# Mutating a nanobody against a helix-turn-helix protein

The target is a helix-turn-helix domain-containing protein from Lactobacillales.

Target sequence: MTEMKILLSDDQMGIISTQLSDLITSEIEKIKTQENLQHRYMNKKQTCNYLQVSNNTLDGWIKDGLPLIQIHGSNRYDRIAIDQWLASLAK

Starting nanobody, numbered sequentially along the chain: QVQLQESGGGLVQPGGSLRLSCAASGSISNVYATGWYRQAPGKQREPVAISLRRGGAVYAEPVKGRFTISRDNAQNKVYLQMNSLKPEDTAVYYCWLRLEGEEPPSWGQGTQVTVSS

Backbone model:
């Protein structure tokens, strides 16, 4: 399984140009990833502000399945998990 | 499964307003979540607004402060009020709705919104 015949066509220069483009794009994504990690984990107040809802509304969303992380009696809110949960409601 | 039909799309000048309507074929009083997606030519569908049964709504960043989702359970309709429209809002808009216990959610067929001078 998995033996690939490599077709070395006249497109090798196109591949190199694409690889250069990909390198630039990859560097941009690293910067975006670092900024996302800085804002990923939130307390309850930050979560209400992010979602633009009241504490009571957030409590209701938690009862309906909004993800949270409980550590030593403290609640943490993973912004990525919340965005995924919201997206899942349409799937 | 409930059937959904969008209406209210059309051509509007930048800065204008439209109200999209999503008519459901049956009662929506037991809605769990509902929302709107849009798809511009050559782009992937993207979420616009989500409303949950316990109240509150979440909006995509480009539309915050300009769009408002609402429901009228008596008429079995979901609305999207769109103000301060921009050419970037040009897309086909789809409503979706999930009733309690329903999987997968129901989707409409879409309504075209075009924002252009």
């Amino acid at each position: 399984m998995t033996e690939m015949k490599i077709l070395l066509s006249d497109d090798q220069m196109g591949i190199i140009s694409t690889q250069l483009s990909d390198l630039i794009t990859s560097e941009i994504e690293k910067i975006k990833t670092q900024e996302n990690l800085q804002h990923r984990y939130m307390n309850k107040k930050q979560t209400c502000n992010y979602l633009q809802v009241s504490n009571n509304t957030l409590d209701g969303w938690i009862k309906d399945g909004l993800p949270l992380i409980q550590i030593h009696g403290s609640n943490r809110y993973d912004r990525i998990a919340i965005d995924q949960w919201l997206a899942s409601l349409a799937k | 499964q409930v059937q959904l039909q969008e209406s209210g799309g059309g051509l509007v000048q930048p800065g204008g307003s439209l109200r999209l309507s999503c008519a459901a074929s049956g009662s929506i009083s037991n809605v769990y979540a509902t929302g709107w997606y849009r798809q511009a030519p050559g782009k992937q569908r993207e979420p616009v607004a989500i409303s949950l049964r316990r109240g509150g709504a979440v909006y995509a960043e480009p539309v915050k402060g300009r769009f408002t989702i609402s429901r009228d359970n008596a008429q079995n309709k979901v609305y999207l009020q769109m103000n301060s429209l921009k050419p970037e809002d040009t897309a086909v808009y789809y409503c979706w709705l999930r009733l309690e216990g329903e999987e997968p959610p129901s989707w409409g067929q879409g309504t075209q919104v075009t924002v252009s001078s």

All structures and effects described here come from computer prediction, and none has been confirmed by experiment.

## Candidate 1: Y32F

Y32F may render the binder, relative to the starting design, more potent at binding the target in the model. In CDR1, Y32 rests against target D64 and L89 and hydrogen bonds to the D64 backbone. Phenylalanine lacks the hydroxyl and loses that bond, but its ring keeps the packing. The ring therefore appears to be the useful part, although the contacts do not explain the gain. Y32F is carried forward into the running best.

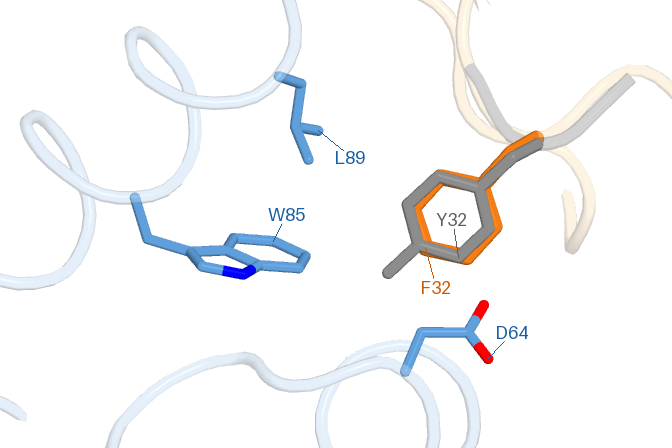
Y32F near target D64, W85 and L89, with the old side chain gray, the new one orange and target residues blue. Throughout, dashed lines are the polar contacts of just the one model drawn; some don't hold up in repeat predictions, and the text doesn't count them.

## Candidate 2: F32V

Relative to the running best, F32V seems to disfavor complex formation in the prediction. Where F32 lies against target D64 and L89, valine makes no lasting contact. It is hydrophobic too, but probably too short to span the gap. F32 stays.

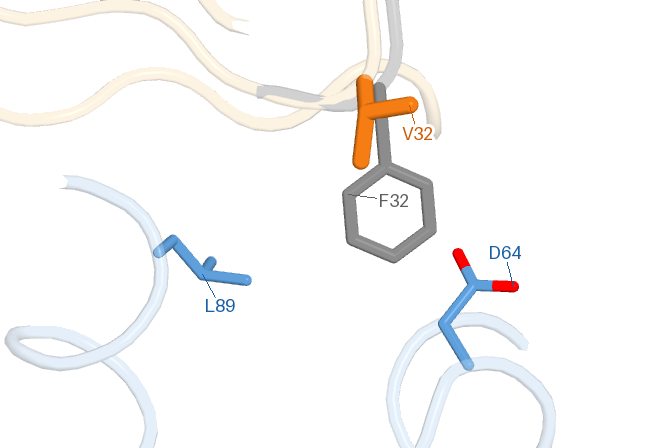
F32V with target D64 and L89.

## Candidate 3: R54K and P105N

According to the structural model, R54K with P105N greatly decreases binding. In CDR2, R54 lies against target G60 and D64, hydrogen bonding to the G60 backbone and forming a salt bridge with D64. In CDR3, P105 sits against target A90 and K91. Lysine preserves the charge, while asparagine replaces a nonpolar ring with a polar amide. The variant has no reliable placement on the target, so the cause is unclear, and neither mutation is kept.

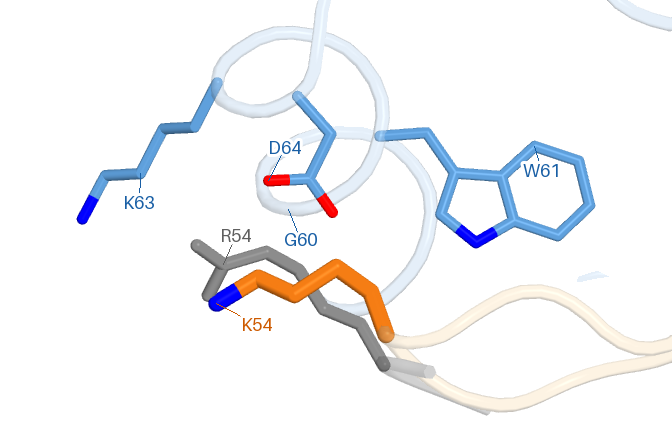
R54K laid onto the earlier pose, near target G60, K63 and D64.

## Candidate 4: L52V

The L52V variant is predicted to be a weaker binder than the running best. CDR2 residue L52 fits against a hydrophobic patch formed by target W61, W85 and L89. The shorter valine no longer reaches W85. Nearby, the backbone hydrogen bond to target W61 passes from binder G55 to R53, and binder V58 picks up target L51. These adjustments apparently do not make up for the lost reach, and L52 stays.

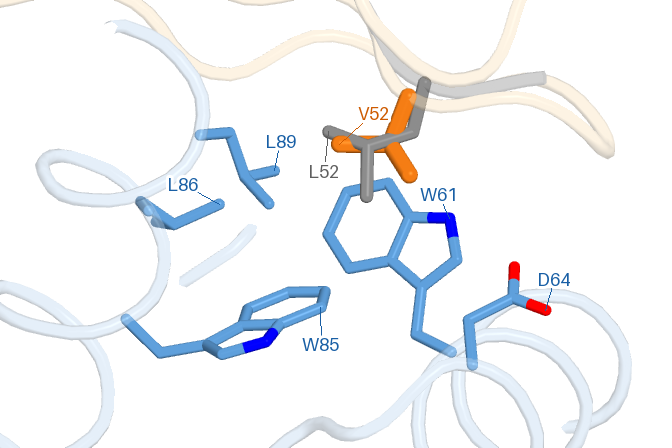
L52V with target W61, W85 and L89.

## Candidate 5: L52F, R54L and G56L

What L52F, R54L and G56L do to predicted binding is weaken it sharply. Phenylalanine brings a rigid ring to the patch around target W61, and leucine at 54 cannot pair with target D64. Binder G56, which only grazes target V53, T57 and W61, gains a bulky side chain. Crowding of CDR2 is plausible, but the model cannot settle on a complex that would show it. All three are dropped.

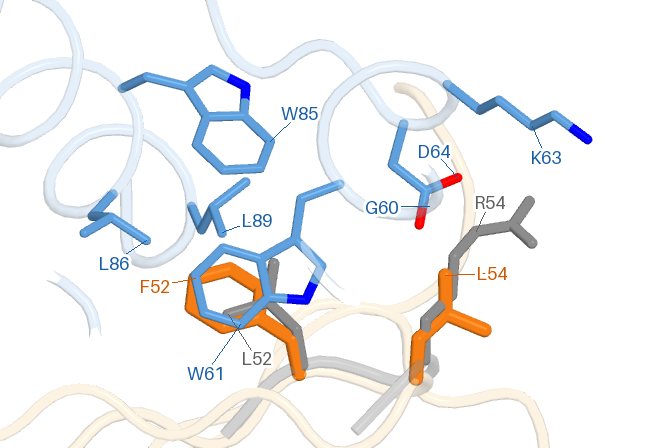
L52F and R54L laid onto the earlier pose, near target W61, D64, W85 and L89.

## Candidate 6: R54N, W96V and R98S

Together, R54N, W96V and R98S may render the binder far less potent than the running best, as modelled. Besides removing the charge at 54, they shrink two CDR3 side chains. W96 covers target L89 and A90, and R98 hydrogen bonds to the backbone of target L89 and K91. Valine and serine probably cannot hold this end of the target chain as well, though no dependable pose emerges and the effects cannot be separated. The running best stands.

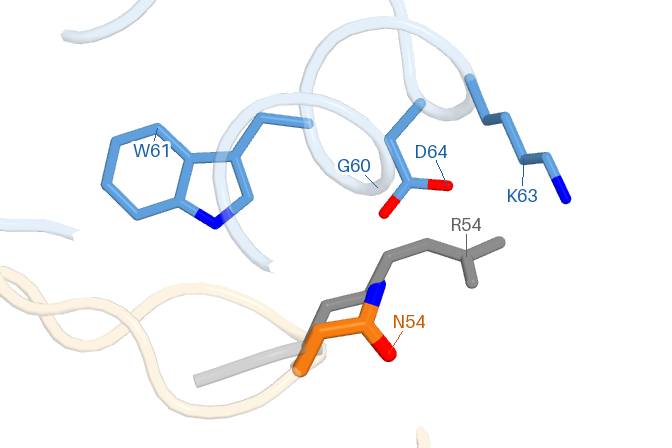
R54N laid onto the earlier pose, near target G60, K63 and D64.

## Candidate 7: R54H, G56Y and P105M

Relative to the running best, R54H, G56Y and P105M seem to strongly disfavor the predicted complex. Histidine is shorter than arginine and mostly uncharged, a poorer salt bridge partner for target D64. Tyrosine adds a large ring near target T57, and methionine puts a long chain beside target A90 and K91. The binder's position becomes uncertain, leaving the cause open, and the set is discarded.

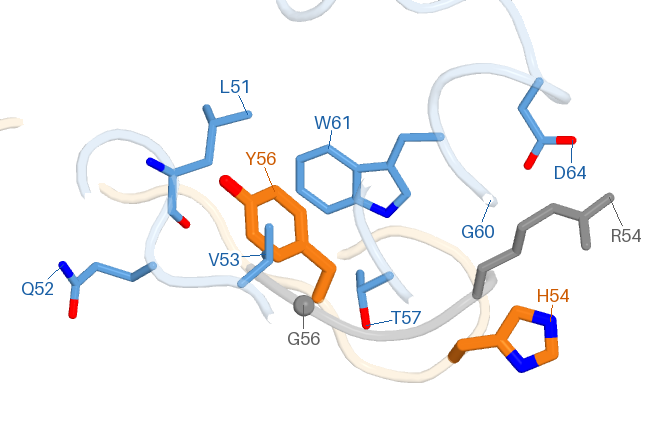
R54H and G56Y laid onto the earlier pose, near target V53, T57, W61 and D64.

## Candidate 8: R54S

According to the structural model, R54S leaves binding essentially unaffected. Serine gives up the salt bridge and the bond to the target G60 backbone, yet still touches G60 and hydrogen bonds to target D64. A small hydroxyl seems to serve about as well as a long cation. Loss of this charge alone is therefore unlikely to explain the earlier combined results. With no clear gain, R54 stays.

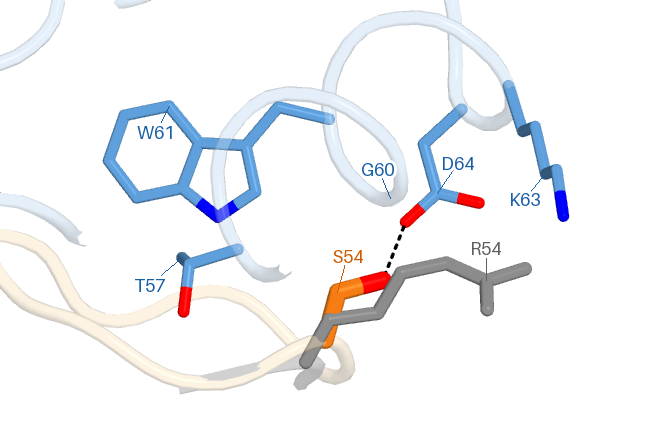
R54S with target G60, K63 and D64.

## Candidate 9: L52A, R53Y and R54F

The variant with L52A, R53Y and R54F is predicted to be a much weaker binder than the running best. Alanine removes most of the side chain facing target W61, W85 and L89, while aromatic rings replace both arginines that pair with target D64. No convincing complex is found. The result fits the cost of shortening position 52 seen with valine, but does not isolate it. None of these mutations is retained.

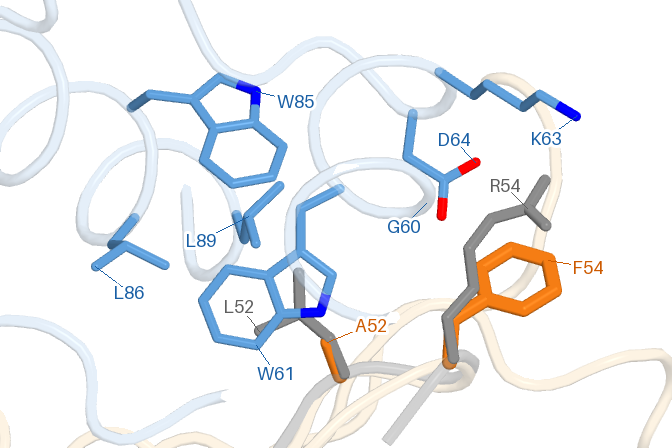
R54F and L52A laid onto the earlier pose, near target W61, D64, W85 and L89.

## Candidate 10: G55I and W96F

What G55I and W96F do to binding in the model is weaken it severely. Binder G55 hydrogen bonds through its backbone to target W61. Glycine allows close approach and backbone angles that a branched isoleucine resists. Phenylalanine at 96 offers a smaller ring to target L89 and A90. Either change could matter, and with no trustworthy pose the pair is set aside unresolved.

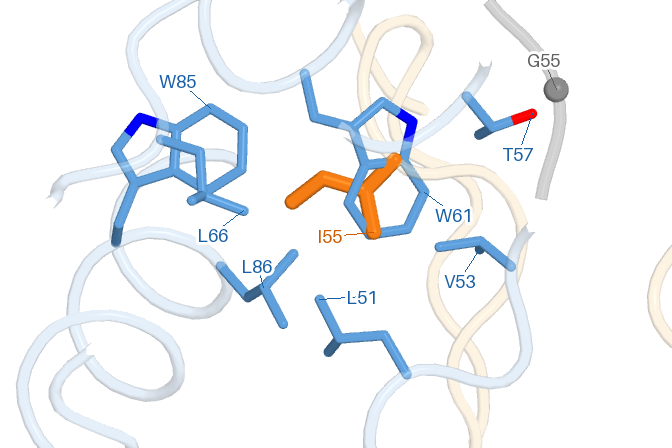
G55I laid onto the earlier pose, near target V53, T57 and W61.

## Candidate 11: F32Y, V58I and P104Y

Combining F32Y, V58I and P104Y may render the binder far less potent than the running best, going by the prediction. F32Y restores the starting residue. V58I adds a carbon to a CDR2 side chain touching target W61 and L86, and P104Y replaces a CDR3 proline that has no persistent target contact. The model no longer places the binder with confidence. The old contacts do not explain so large a loss, though proline may help shape the loop. The running best is unchanged.

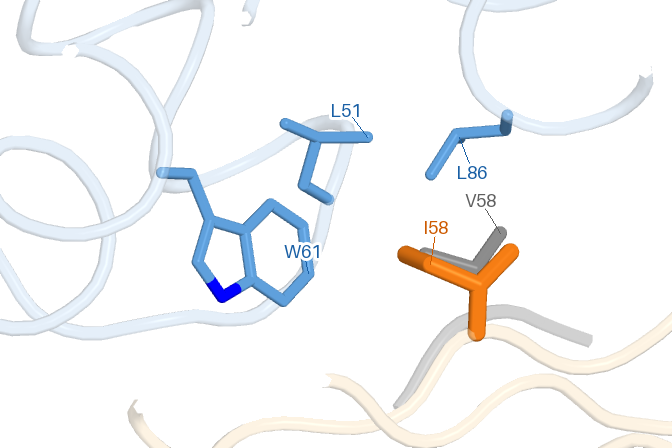
V58I with target L51, W61 and L86.

## Candidate 12: L52M, V58Y and P105A

Relative to the running best, L52M, V58Y and P105A together seem to favor complex formation in the model. Flexible M52 keeps target W61, W85 and L89 and also touches D64. Y58 retains target W61 and L86 and extends to L51. A105 still meets target A90 and trades packing against K91 for a hydrogen bond between their backbones, plausibly because alanine has the amide hydrogen that proline lacks. Broader packing and the new bond could both contribute, so no single mutation gets the credit. All three are carried forward.

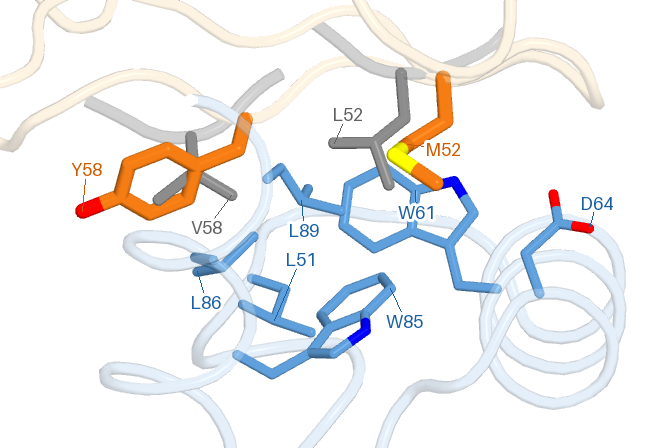
L52M and V58Y with target L51, W61, W85, L86 and L89.

## Candidate 13: Y58L and R98F

According to the structural model, Y58L with R98F greatly decreases binding. Leucine removes the ring lying across target L51, W61 and L86. R98 now hydrogen bonds to the backbone of target S88, L89 and K91, which a phenylalanine side chain cannot do. Exposed carbonyls at a helix end suit arginine, so its loss is a reasonable suspect, but there is no reliable pose to check. Y58 and R98 stay.

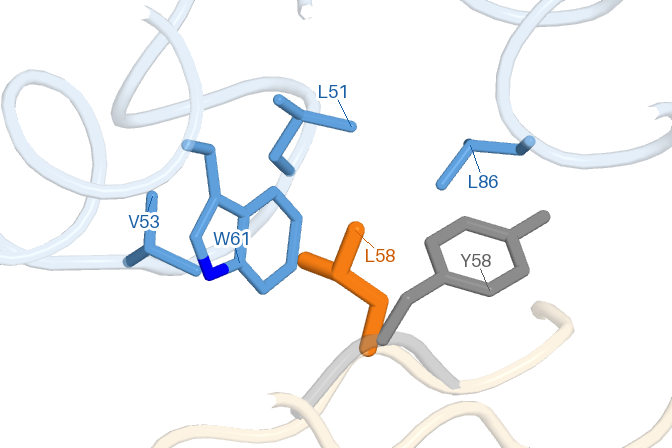
Y58L laid onto the earlier pose, near target L51, W61 and L86.

## Candidate 14: R54N and W96I

The variant with R54N and W96I is expected to be a far weaker binder than the running best. At this stage R54 lies along target G60, K63 and D64 and keeps its salt bridge. Isoleucine at 96 removes the broad ring over target L89 and A90. The predicted arrangement is uncertain. Every replacement of W96 so far accompanies a large loss, but always alongside other mutations. Both changes are dropped.

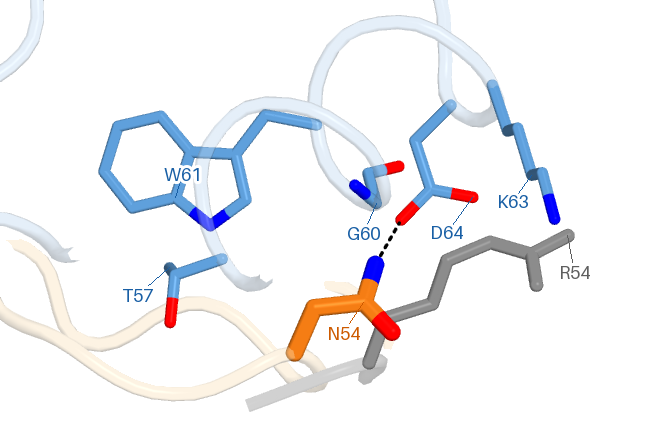
R54N with target G60, K63 and D64.

## Candidate 15: M52D and G55Y

What M52D and G55Y do to computed binding is weaken it drastically. Aspartate puts a negative charge into the hydrophobic patch, close to the acidic target D64. Tyrosine adds bulk where the binder backbone approaches target W61. Both look chemically unfavorable, although the model offers no firm complex to tell them apart. M52 and G55 remain.

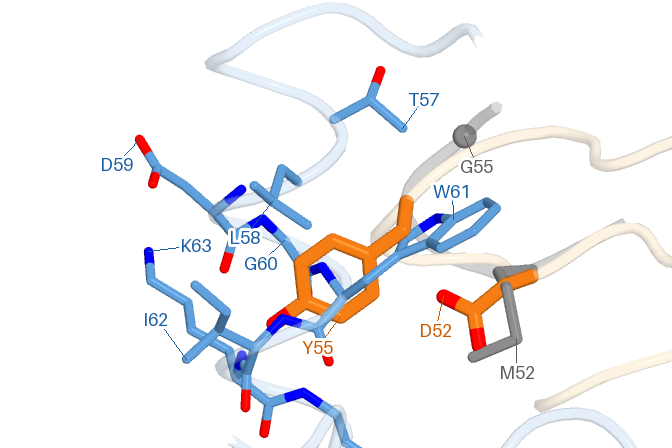
M52D and G55Y laid onto the earlier pose, near target T57, G60, W61 and D64.

## Candidate 16: R53G and R54S

R53G with R54S may render the binder more potent than the running best, according to the prediction. Both salt bridges to target D64 disappear. G53 makes no steady contact, S54 hydrogen bonds to D64, and binder I50 in CDR2 now reaches target L89. Smaller residues may let the loop settle more closely on the hydrophobic patch. R54S alone was neutral, which hints at a role for R53G, but that was in a different background. Both are carried forward.

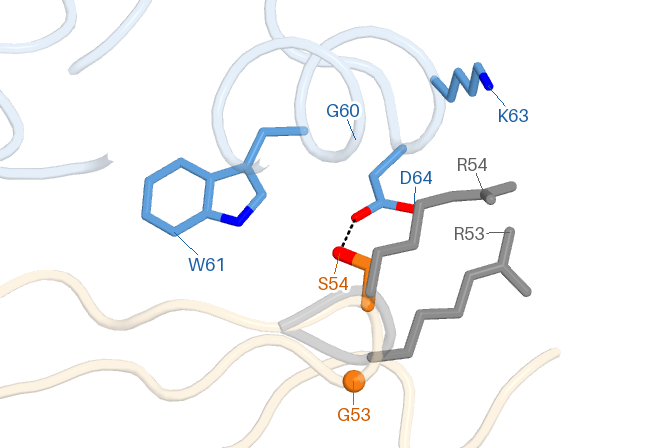
R54S and R53G with target G60, K63 and D64.

## Candidate 17: F32V and A105Q

Relative to the running best, F32V with A105Q seems to strongly disfavor the modelled complex. Valine again removes the ring facing target D64 and L89, and glutamine puts a longer, polar side chain beside target A90 and K91. No credible pose results. F32V was unfavorable alone in an earlier design, so it probably contributes, while the share of A105Q is unknown. Neither is kept.

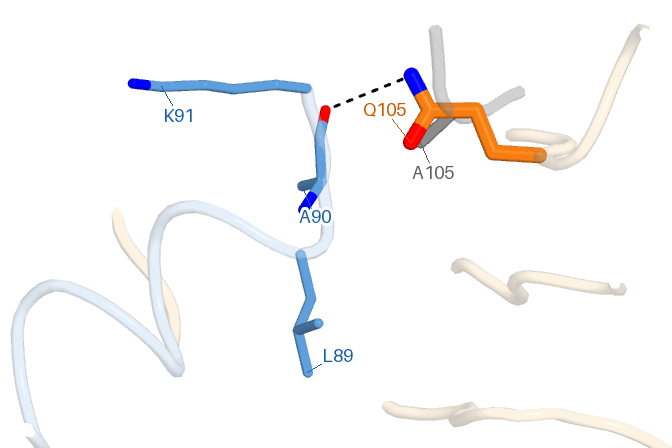
A105Q with target L89, A90 and K91.

## Candidate 18: M52E

According to the structural model, M52E greatly decreases binding, and the binder loses any well-defined position on the target. Glutamate is similar to methionine in length, but brings a carboxylate to target W61, W85 and L89. Burying that charge, and placing it near target D64, is the likely cost. This single mutation suggests that position 52 needs nonpolar character as well as reach. M52 stays.

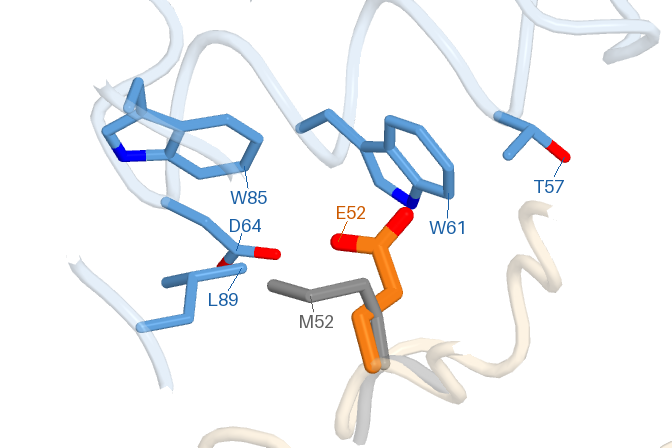
M52E laid onto the earlier pose, near target W61, D64, W85 and L89.

## Candidate 19: F32L and S54R

The variant with F32L and S54R is predicted to be a much weaker binder than the running best. R54 regains its salt bridge with target D64 and its packing along G60, K63 and D64. However, L32 touches only D64, and binder I50 also loses target L89. The restored ion pair apparently cannot offset poorer coverage of L89, though the two mutations are not tested separately here. Neither is adopted.

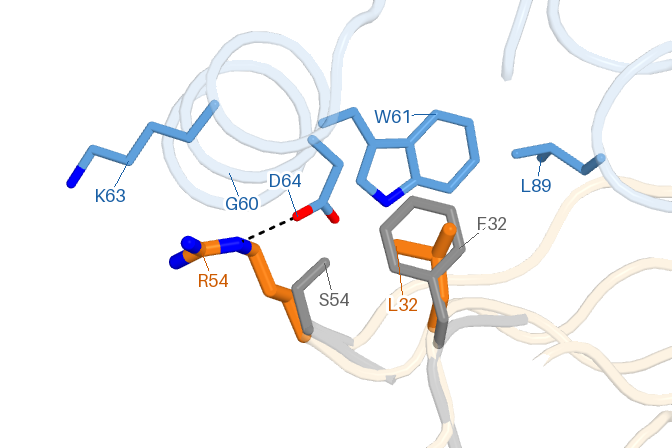
S54R and F32L with target G60, K63, D64 and L89.

## The overall best design

Candidate 16 is the overall best, carrying Y32F, L52M, R53G, R54S, V58Y and P105A. It is predicted to bind far better than the starting design, and its interface is modelled with confidence.

Final sequence: QVQLQESGGGLVQPGGSLRLSCAASGSISNVFATGWYRQAPGKQREPVAISMGSGGAYYAEPVKGRFTISRDNAQNKVYLQMNSLKPEDTAVYYCWLRLEGEEPASWGQGTQVTVSS

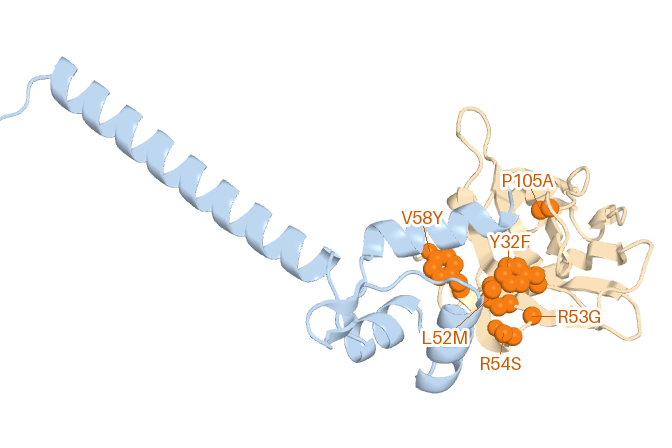
The whole final complex, with the target pale blue, the binder pale orange and side chains that differ from the start as orange spheres.

## What this target wants from a binder

The predictions favor close coverage of the hydrophobic helical surface formed by target L51, W61, W85, L86, L89 and A90. On the binder, that means an aromatic ring at 32, preferably phenylalanine, and a nonpolar side chain at 52 long enough to reach target W85, such as leucine or methionine. Y58 extends the coverage to target L51, while binder A33 and I50 add to the packing around target L89. Binder W96 and the framework residues Y37 and W107 gather around target A90.

Polar contacts border this surface. Binder S54 hydrogen bonds to target D64, and the G55 backbone to target W61. Binder R98, A105, W107 and framework K64 bond to the target backbone at S88, K91, A90 and Y50, respectively. Salt bridges to target D64 appear dispensable, since the best design has small residues at 53 and 54.

The predictions argue most directly against valine at 32 or 52 and a negative charge at 52. They also suggest caution with bulk at G55 or G56 and with replacing W96 or R98, although that evidence, like the support for Y58 and A105, comes only from combined mutations.